# Mutating a minibinder against a Rhizoctonia solani lectin domain protein

The target is a ricin B lectin domain-containing protein from Rhizoctonia solani.

Target sequence: MPVPLSPGLYKISTETPNGKLYVGVRPGSSPNVAGGFPVIVGPDSSSSLIELCPLEGLKYELRLFHHGGQSLGYKINQFEQGKEVVAMPNREAAEWVITDGRNPEKHRIRTIQSNLFWTTKGSASDGAPVALSPSESEGGETTDWEIEFQRSE

Starting binder sequence: MTEAEAYLIAFEASVEDVEKRIKKGKNVDEQKAYLKIMFDDFKSKYGDKYPEEYEKMKKLYEKVKNR

The two are predicted to dock like this:
Amino acid sequence: MPVPLSPGLYKISTETPNGKLYVGVRPGSSPNVAGGFPVIVGPDSSSSLIELCPLEGLKYELRLFHHGGQSLGYKINQFEQGKEVVAMPNREAAEWVITDGRNPEKHRIRTIQSNLFWTTKGSASDGAPVALSPSESEGGETTDWEIEFQRSE
Amino acid sequence: MTEAEAYLIAFEASVEDVEKRIKKGKNVDEQKAYLKIMFDDFKSKYGDKYPEEYEKMKKLYEKVKNR
């Protein structure tokens, strides 16, 4: 039975063949013309501290601690080829469901209604976007994420 | 909307968050450090080309930079 994550500041990462990649919004990134700042994976040094704000039923708002007033949501990418996670004003951001992953001590992060999961392509590298896909329809992509407690706010 | 306008919207949200944290008596040193990074980055990228947005950025930043 999954245990709800406590409120606090976390780093979110995924394993790749070349090591862990961490979710973040880089200082100095430019917002997309469709709105929102890109959310990418990269080295730990460029990771964002993410404030987990629990809601009911294993749902969470994921707020950016250093980019205050912004939280994680999603939009169609600038090439209209699927949806990607982005940082956006809190009132526009998504609520996320976090459940157990395929591997021990890992998690899956998904939308509430459409069951789209956070994913990276199997060849993901520094700067790659965090995308959303139906897990069962796209083999070879990772949907497992570590959600590592760092400290209390 | 332009990149400068999108950046300004994000910056405004961050300034408002700092103001809320200050009212609650919370430490804002880390958030203010990131605001300075954003402000300097905006100035470098857009300050000459988007003077109206830059003036708004300056007014927003003044609300919190010495608090």

All structures and binding changes here are a computer model's predictions, not measurements.

## D17→E

The binder's D17 rests against the target's G68 and G69. Does D17→E improve predicted binding over the starting design?

No, the two are on a par. Glutamate touches the same glycines, so its extra length seems to add little. The starting design remains the current lead.

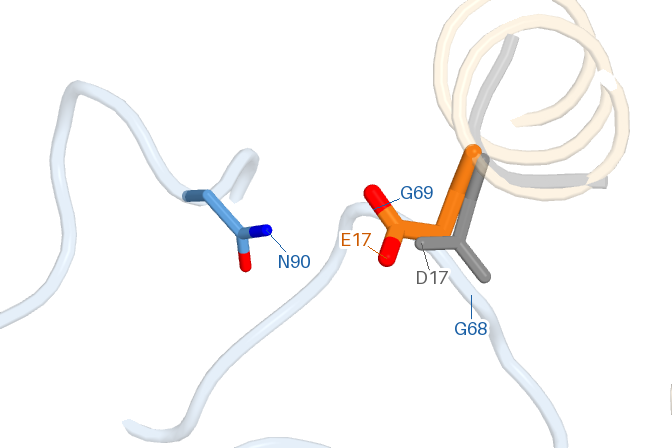
D17→E near target G68 and G69, with the old side chain gray, the new one orange and target residues blue. Dashes in these pictures mark polar contacts in a single prediction; only those that persist from model to model count as bonds in the text.

## A6→Y and Q31→H

Binder A6 touches target P31, and binder Q31 hydrogen-bonds to the backbone of target F65. How do A6→Y and Q31→H affect recognition?

Predicted recognition suffers. Tyrosine spreads over target P31, G35, G36 and F37, while histidine keeps the backbone bond and leans on F65. Elsewhere, binder Y46 loses its bond to target S30, so the added bulk may disturb the fit.

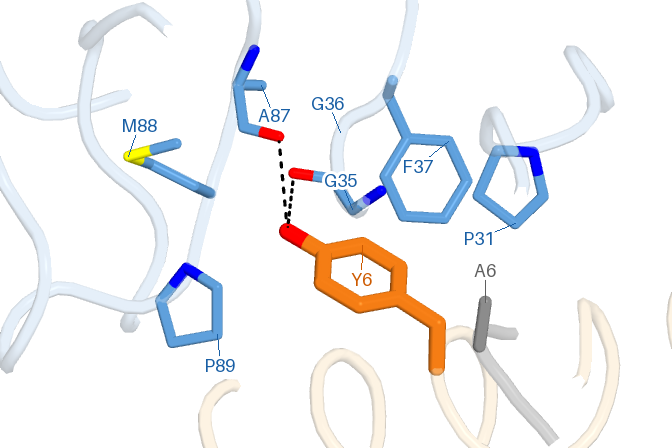
A6→Y beside target P31, G35, G36 and F37.

## Y7→K and Q31→T

Binder Y7 lies against target P31 and F37. Is Y7→K, paired with Q31→T at the bond to target F65, better, worse or a tie?

Worse, the model predicts. The binder shifts, with lysine touching target F37 and bonding to the backbone of G28 and S29. Threonine hardly reaches F65. Losing that bond or tyrosine's contact with P31 could be responsible.

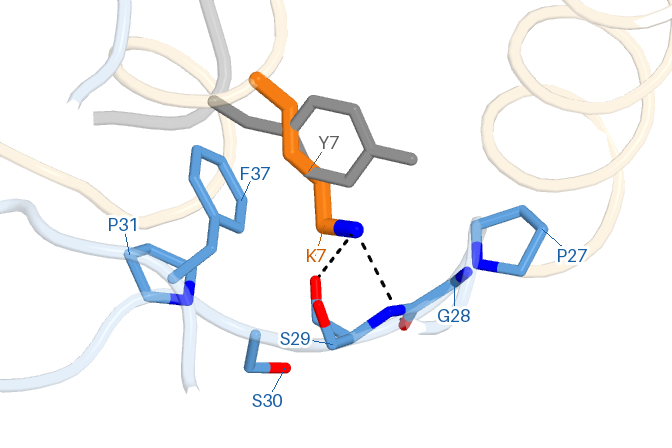
Y7→K among target G28, S29, P31 and F37.

## D41→A

Binder D41 sits against target G28. Does D41→A damage binding?

It doesn't; predicted binding improves. Alanine still touches G28, and binder Y34 gains contact with target P27. A small nonpolar group probably suits this spot because burying an unpaired charge is costly. D41→A is carried forward in the current lead.

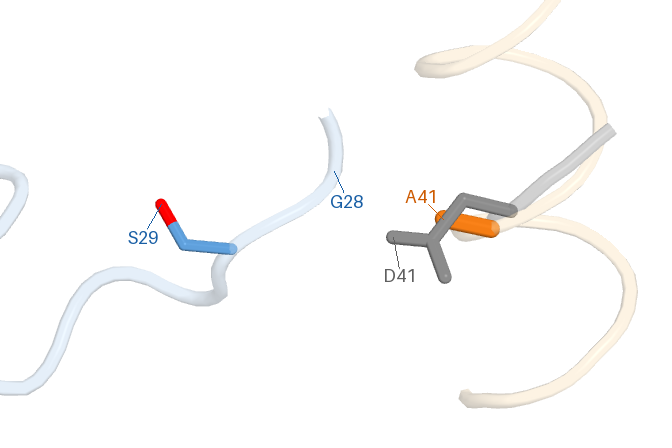
D41→A next to target G28 and S29.

## K26→N and M38→L

Binder K26 forms a salt bridge with target E153, while binder M38 grazes target G28, H67 and Q70. True or false: would K26→N with M38→L cost some binding?

True, predicted binding falls. Leucine reaches target P27, but asparagine finds no lasting partner. The lost charge pair may outweigh the new packing.

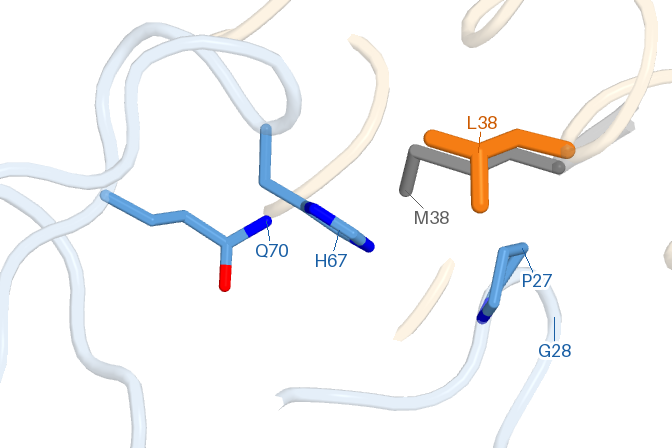
M38→L near target P27, G28, H67 and Q70.

## R21→A and Q31→L

Binder R21 and Q31 both contact target F65, and the arginine also pairs with target E153. Which way does binding move with R21→A and Q31→L?

Sharply downward, in the prediction. Alanine makes no stable contact, and leucine meets target H66 in place of F65. Removing a salt bridge and a backbone hydrogen bond together is the likely cost.

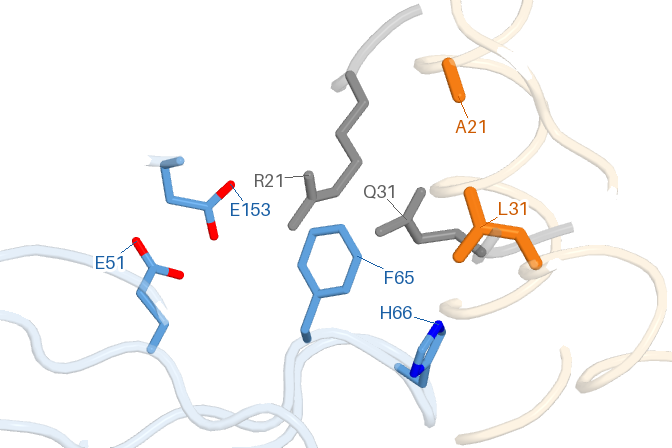
R21→A and Q31→L around target F65, H66 and E153.

## S14→F and K26→L

Binder S14 hydrogen-bonds to target G68 through both backbone and side chain, and binder K26 pairs with target E153. Do S14→F and K26→L improve on the current lead?

No, predicted binding declines steeply. Phenylalanine touches target H66, H67 and G68, but both hydrogen bonds disappear, and leucine has no steady partner. Nonpolar bulk seems a poor substitute for these polar links.

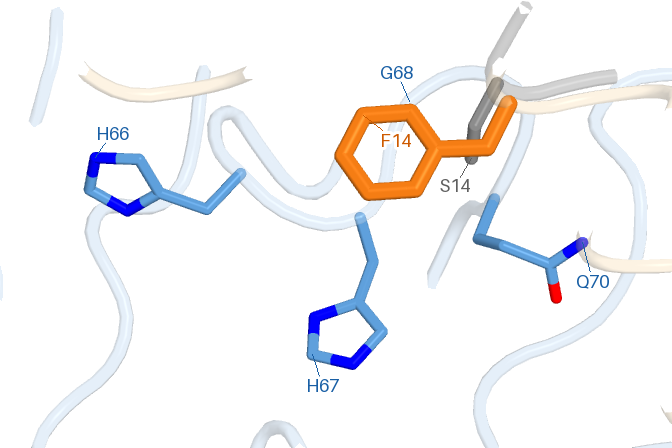
S14→F beside target H66, H67 and G68.

## A6→V and S14→I

Binder A6 contacts target P31, while binder S14 holds target G68. What do A6→V and S14→I do to recognition?

Modelled recognition suffers greatly. Valine touches target P31 and P89, while isoleucine meets target H67 and gives up the G68 bonds. Binder Q31 also loses its bond to target F65. A larger residue at binder position 14 may keep this target loop from settling close.

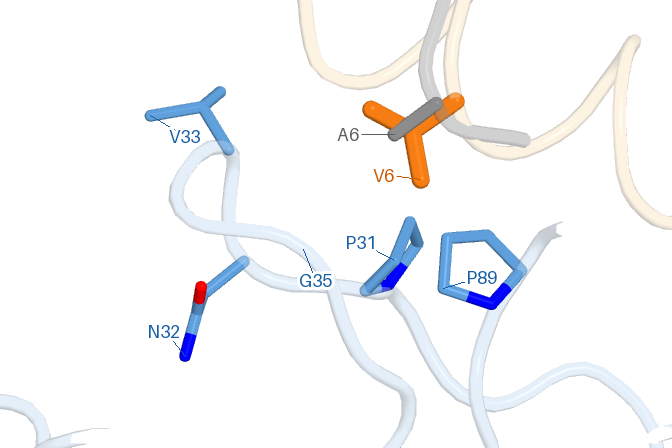
A6→V near target P31, G35 and P89.

## E30→Y and Y34→T

Binder E30 touches target H66 and pairs with R151, while binder Y34 covers target P27, H66 and H67. Is E30→Y with Y34→T better, worse or a tie?

A predicted tie, so the current lead stays. Both new residues touch H66, and threonine keeps H67. The salt bridge may be dispensable, or offset by a new bond from binder S14 to target Q70.

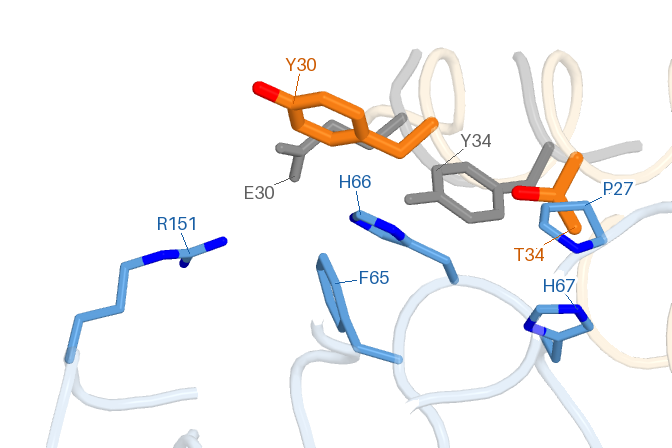
E30→Y and Y34→T near target P27, H66, H67 and R151.

## R21→W

Binder R21 lies on target F65 and pairs with E153. Does R21→W damage binding?

It does; predicted binding suffers badly. Tryptophan keeps the F65 contact but cannot form the salt bridge, and binder S14 loses its backbone bond to target G68. This single mutation suggests that packing alone cannot replace arginine's charge.

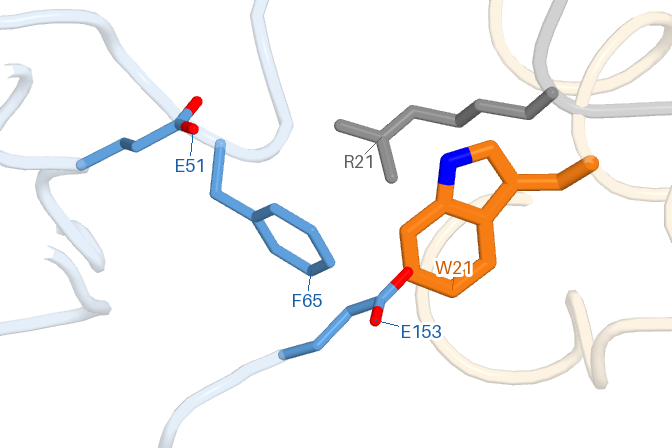
R21→W beside target E51, F65 and E153.

## E30→K and Y34→I

Binder E30 pairs with target R151 and shares target H66 with binder Y34. Is it true that E30→K with Y34→I costs binding?

False; predicted binding is retained, and the current lead is unchanged. Lysine touches H66, and isoleucine touches target H66 and H67. Covering these histidines appears to matter more than the charge at binder position 30.

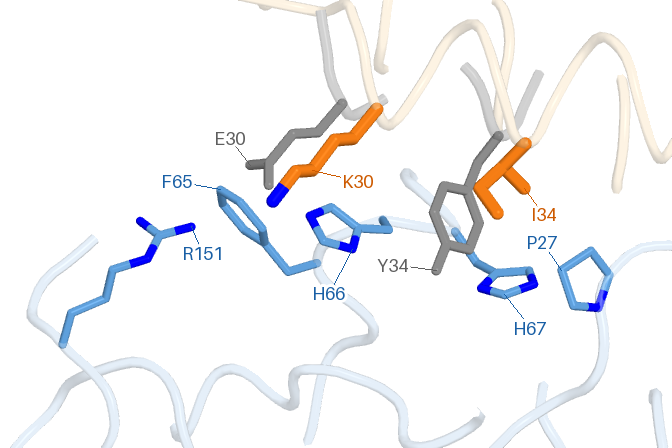
E30→K and Y34→I near target H66, H67 and R151.

## Q31→A and K45→L

Binder Q31 bonds to target F65, and binder K45 to target G28 and S30. Where does binding go with Q31→A and K45→L?

Downward, by the model's estimate. Alanine only brushes target H66, and leucine rests on S30 without bonding. Every design replacing Q31 has fared worse, which casts suspicion on that mutation without isolating it.

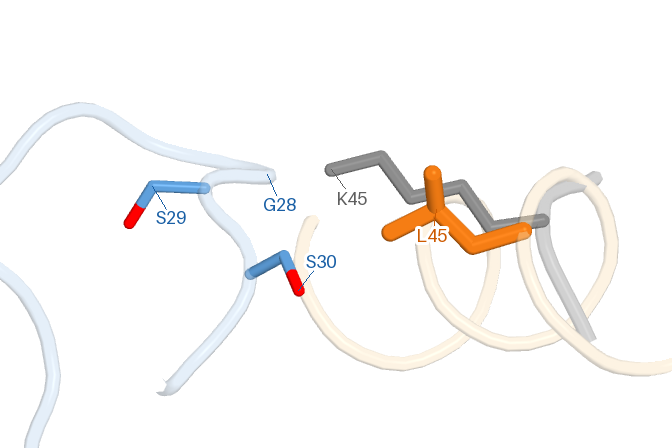
K45→L next to target G28, S29 and S30.

## D17→N and E30→D

Binder D17 touches target G68, and binder E30 contacts target H66 and R151. Does the version with D17→N and E30→D bind better?

No, predicted binding drops heavily. The G68 and H66 contacts persist, but the R151 salt bridge goes, as does binder Q31's bond to target F65. Other designs tolerate losing that bridge, so the contacts do not fully explain so large a fall.

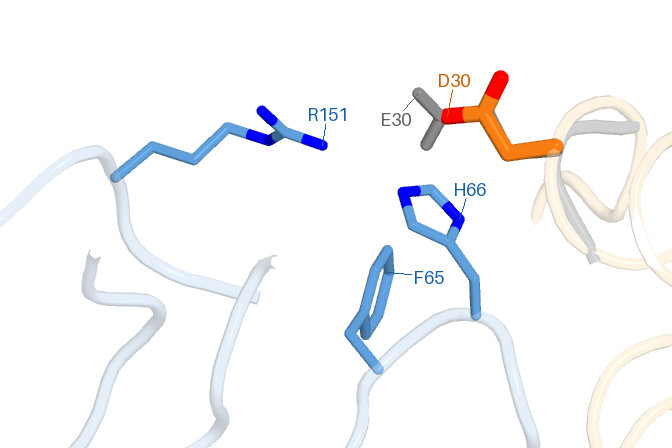
E30→D near target F65, H66 and R151.

## Y34→H

Binder Y34 spans target P27, H66 and H67. How does Y34→H affect recognition?

Predicted recognition suffers. Histidine keeps P27 and H66 but loses H67. Threonine and isoleucine both kept H67 in designs that tied, so this may be the contact that counts.

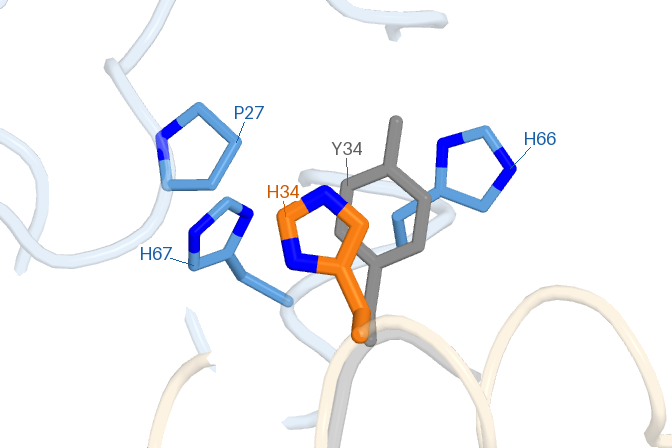
Y34→H beside target P27, H66 and H67.

## K45→N

Binder K45 hydrogen-bonds to target S30 and the backbone of G28. Is K45→N better, worse or a tie?

A computed tie, and it is not carried forward. Asparagine scarcely reaches either residue, suggesting that these bonds contribute little, perhaps because water can replace them.

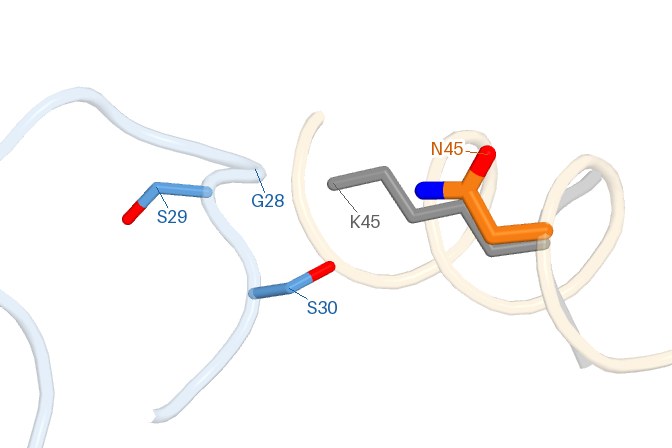
K45→N near target G28, S29 and S30.

## A6→V and E16→K

Binder A6 touches target P31, whereas binder E16 has no regular target contact. Do A6→V and E16→K harm binding?

They don't; predicted binding improves, and both join the current lead. Valine contacts target P31 and G35, while lysine finds no steady partner. Fuller packing or the change in overall charge could explain the gain. The result also points to S14→I as the likelier problem in valine's earlier pairing.

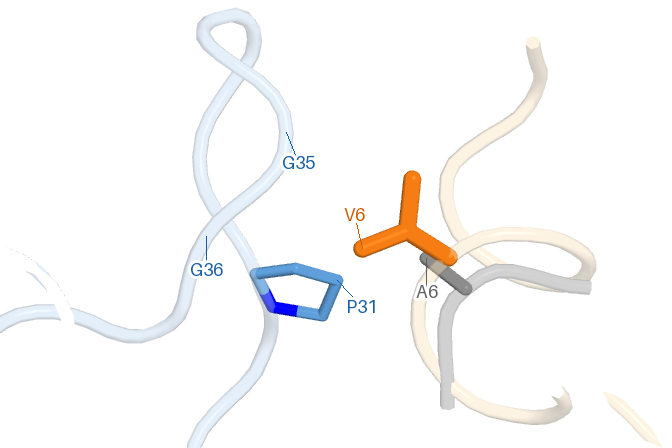
A6→V beside target P31, G35 and G36.

## Y7→I and M38→R

Binder Y7 rests on target P31 and F37, and binder M38 skims target G28, H67 and Q70. True or false: would Y7→I with M38→R cost binding?

False; the design gains predicted binding, and both mutations are kept. Isoleucine preserves tyrosine's contacts, arginine lies against target P27 and H67, and binder V6 now reaches F37. A closer fit at either site may be responsible.

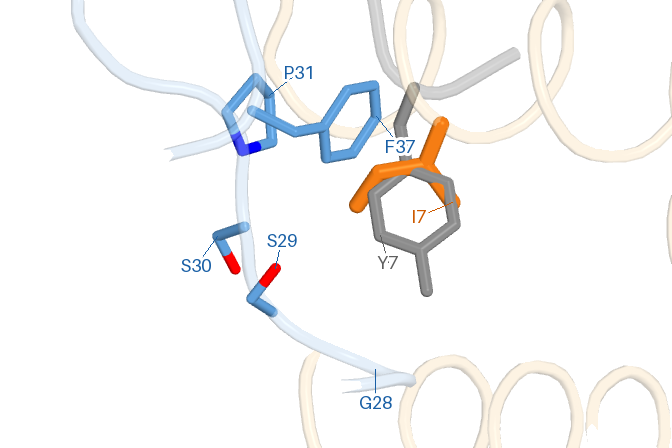
Y7→I near target S30, P31 and F37.

## A6→V, Y7→I, E16→K, M38→R and D41→A together

The best design overall carries these five mutations and is predicted to bind far better than the start, with a confidently modelled interface.

Final binder sequence: MTEAEVILIAFEASVKDVEKRIKKGKNVDEQKAYLKIRFDAFKSKYGDKYPEEYEKMKKLYEKVKNR

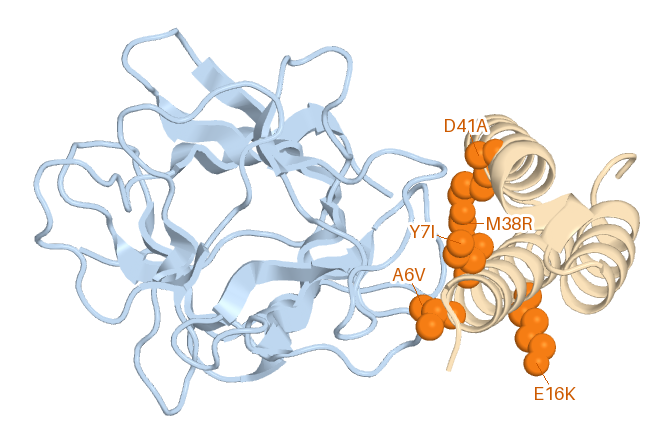
The final complex, with the target pale blue, the binder pale orange and side chains that differ from the start as orange spheres.

The predictions favor a binder that holds the target's F65 to G68 loop and E153 through polar links. Arginine at binder position 21 has the most direct support. Serine at 14, lysine at 26 and glutamine at 31 also look worth keeping, although that evidence comes from paired mutations.

Around these anchors, the predictions favor alanine at binder position 41 against target G28, and a side chain at 34 that reaches both target H66 and H67. Valine at 6 and isoleucine at 7 suit the target's P31 and F37 patch, and arginine at 38 fits against target P27 and H67, though each, like lysine at 16, improves the design only as part of a pair.

Binder position 17 tolerates glutamate and 45 tolerates asparagine, while 30 accepts tyrosine or lysine alongside changes at 34. The predictions argue against bulky nonpolar residues at 14, loss of positive charge at 21 or 26, histidine at 34, aspartate at 41, and D17→N combined with E30→D.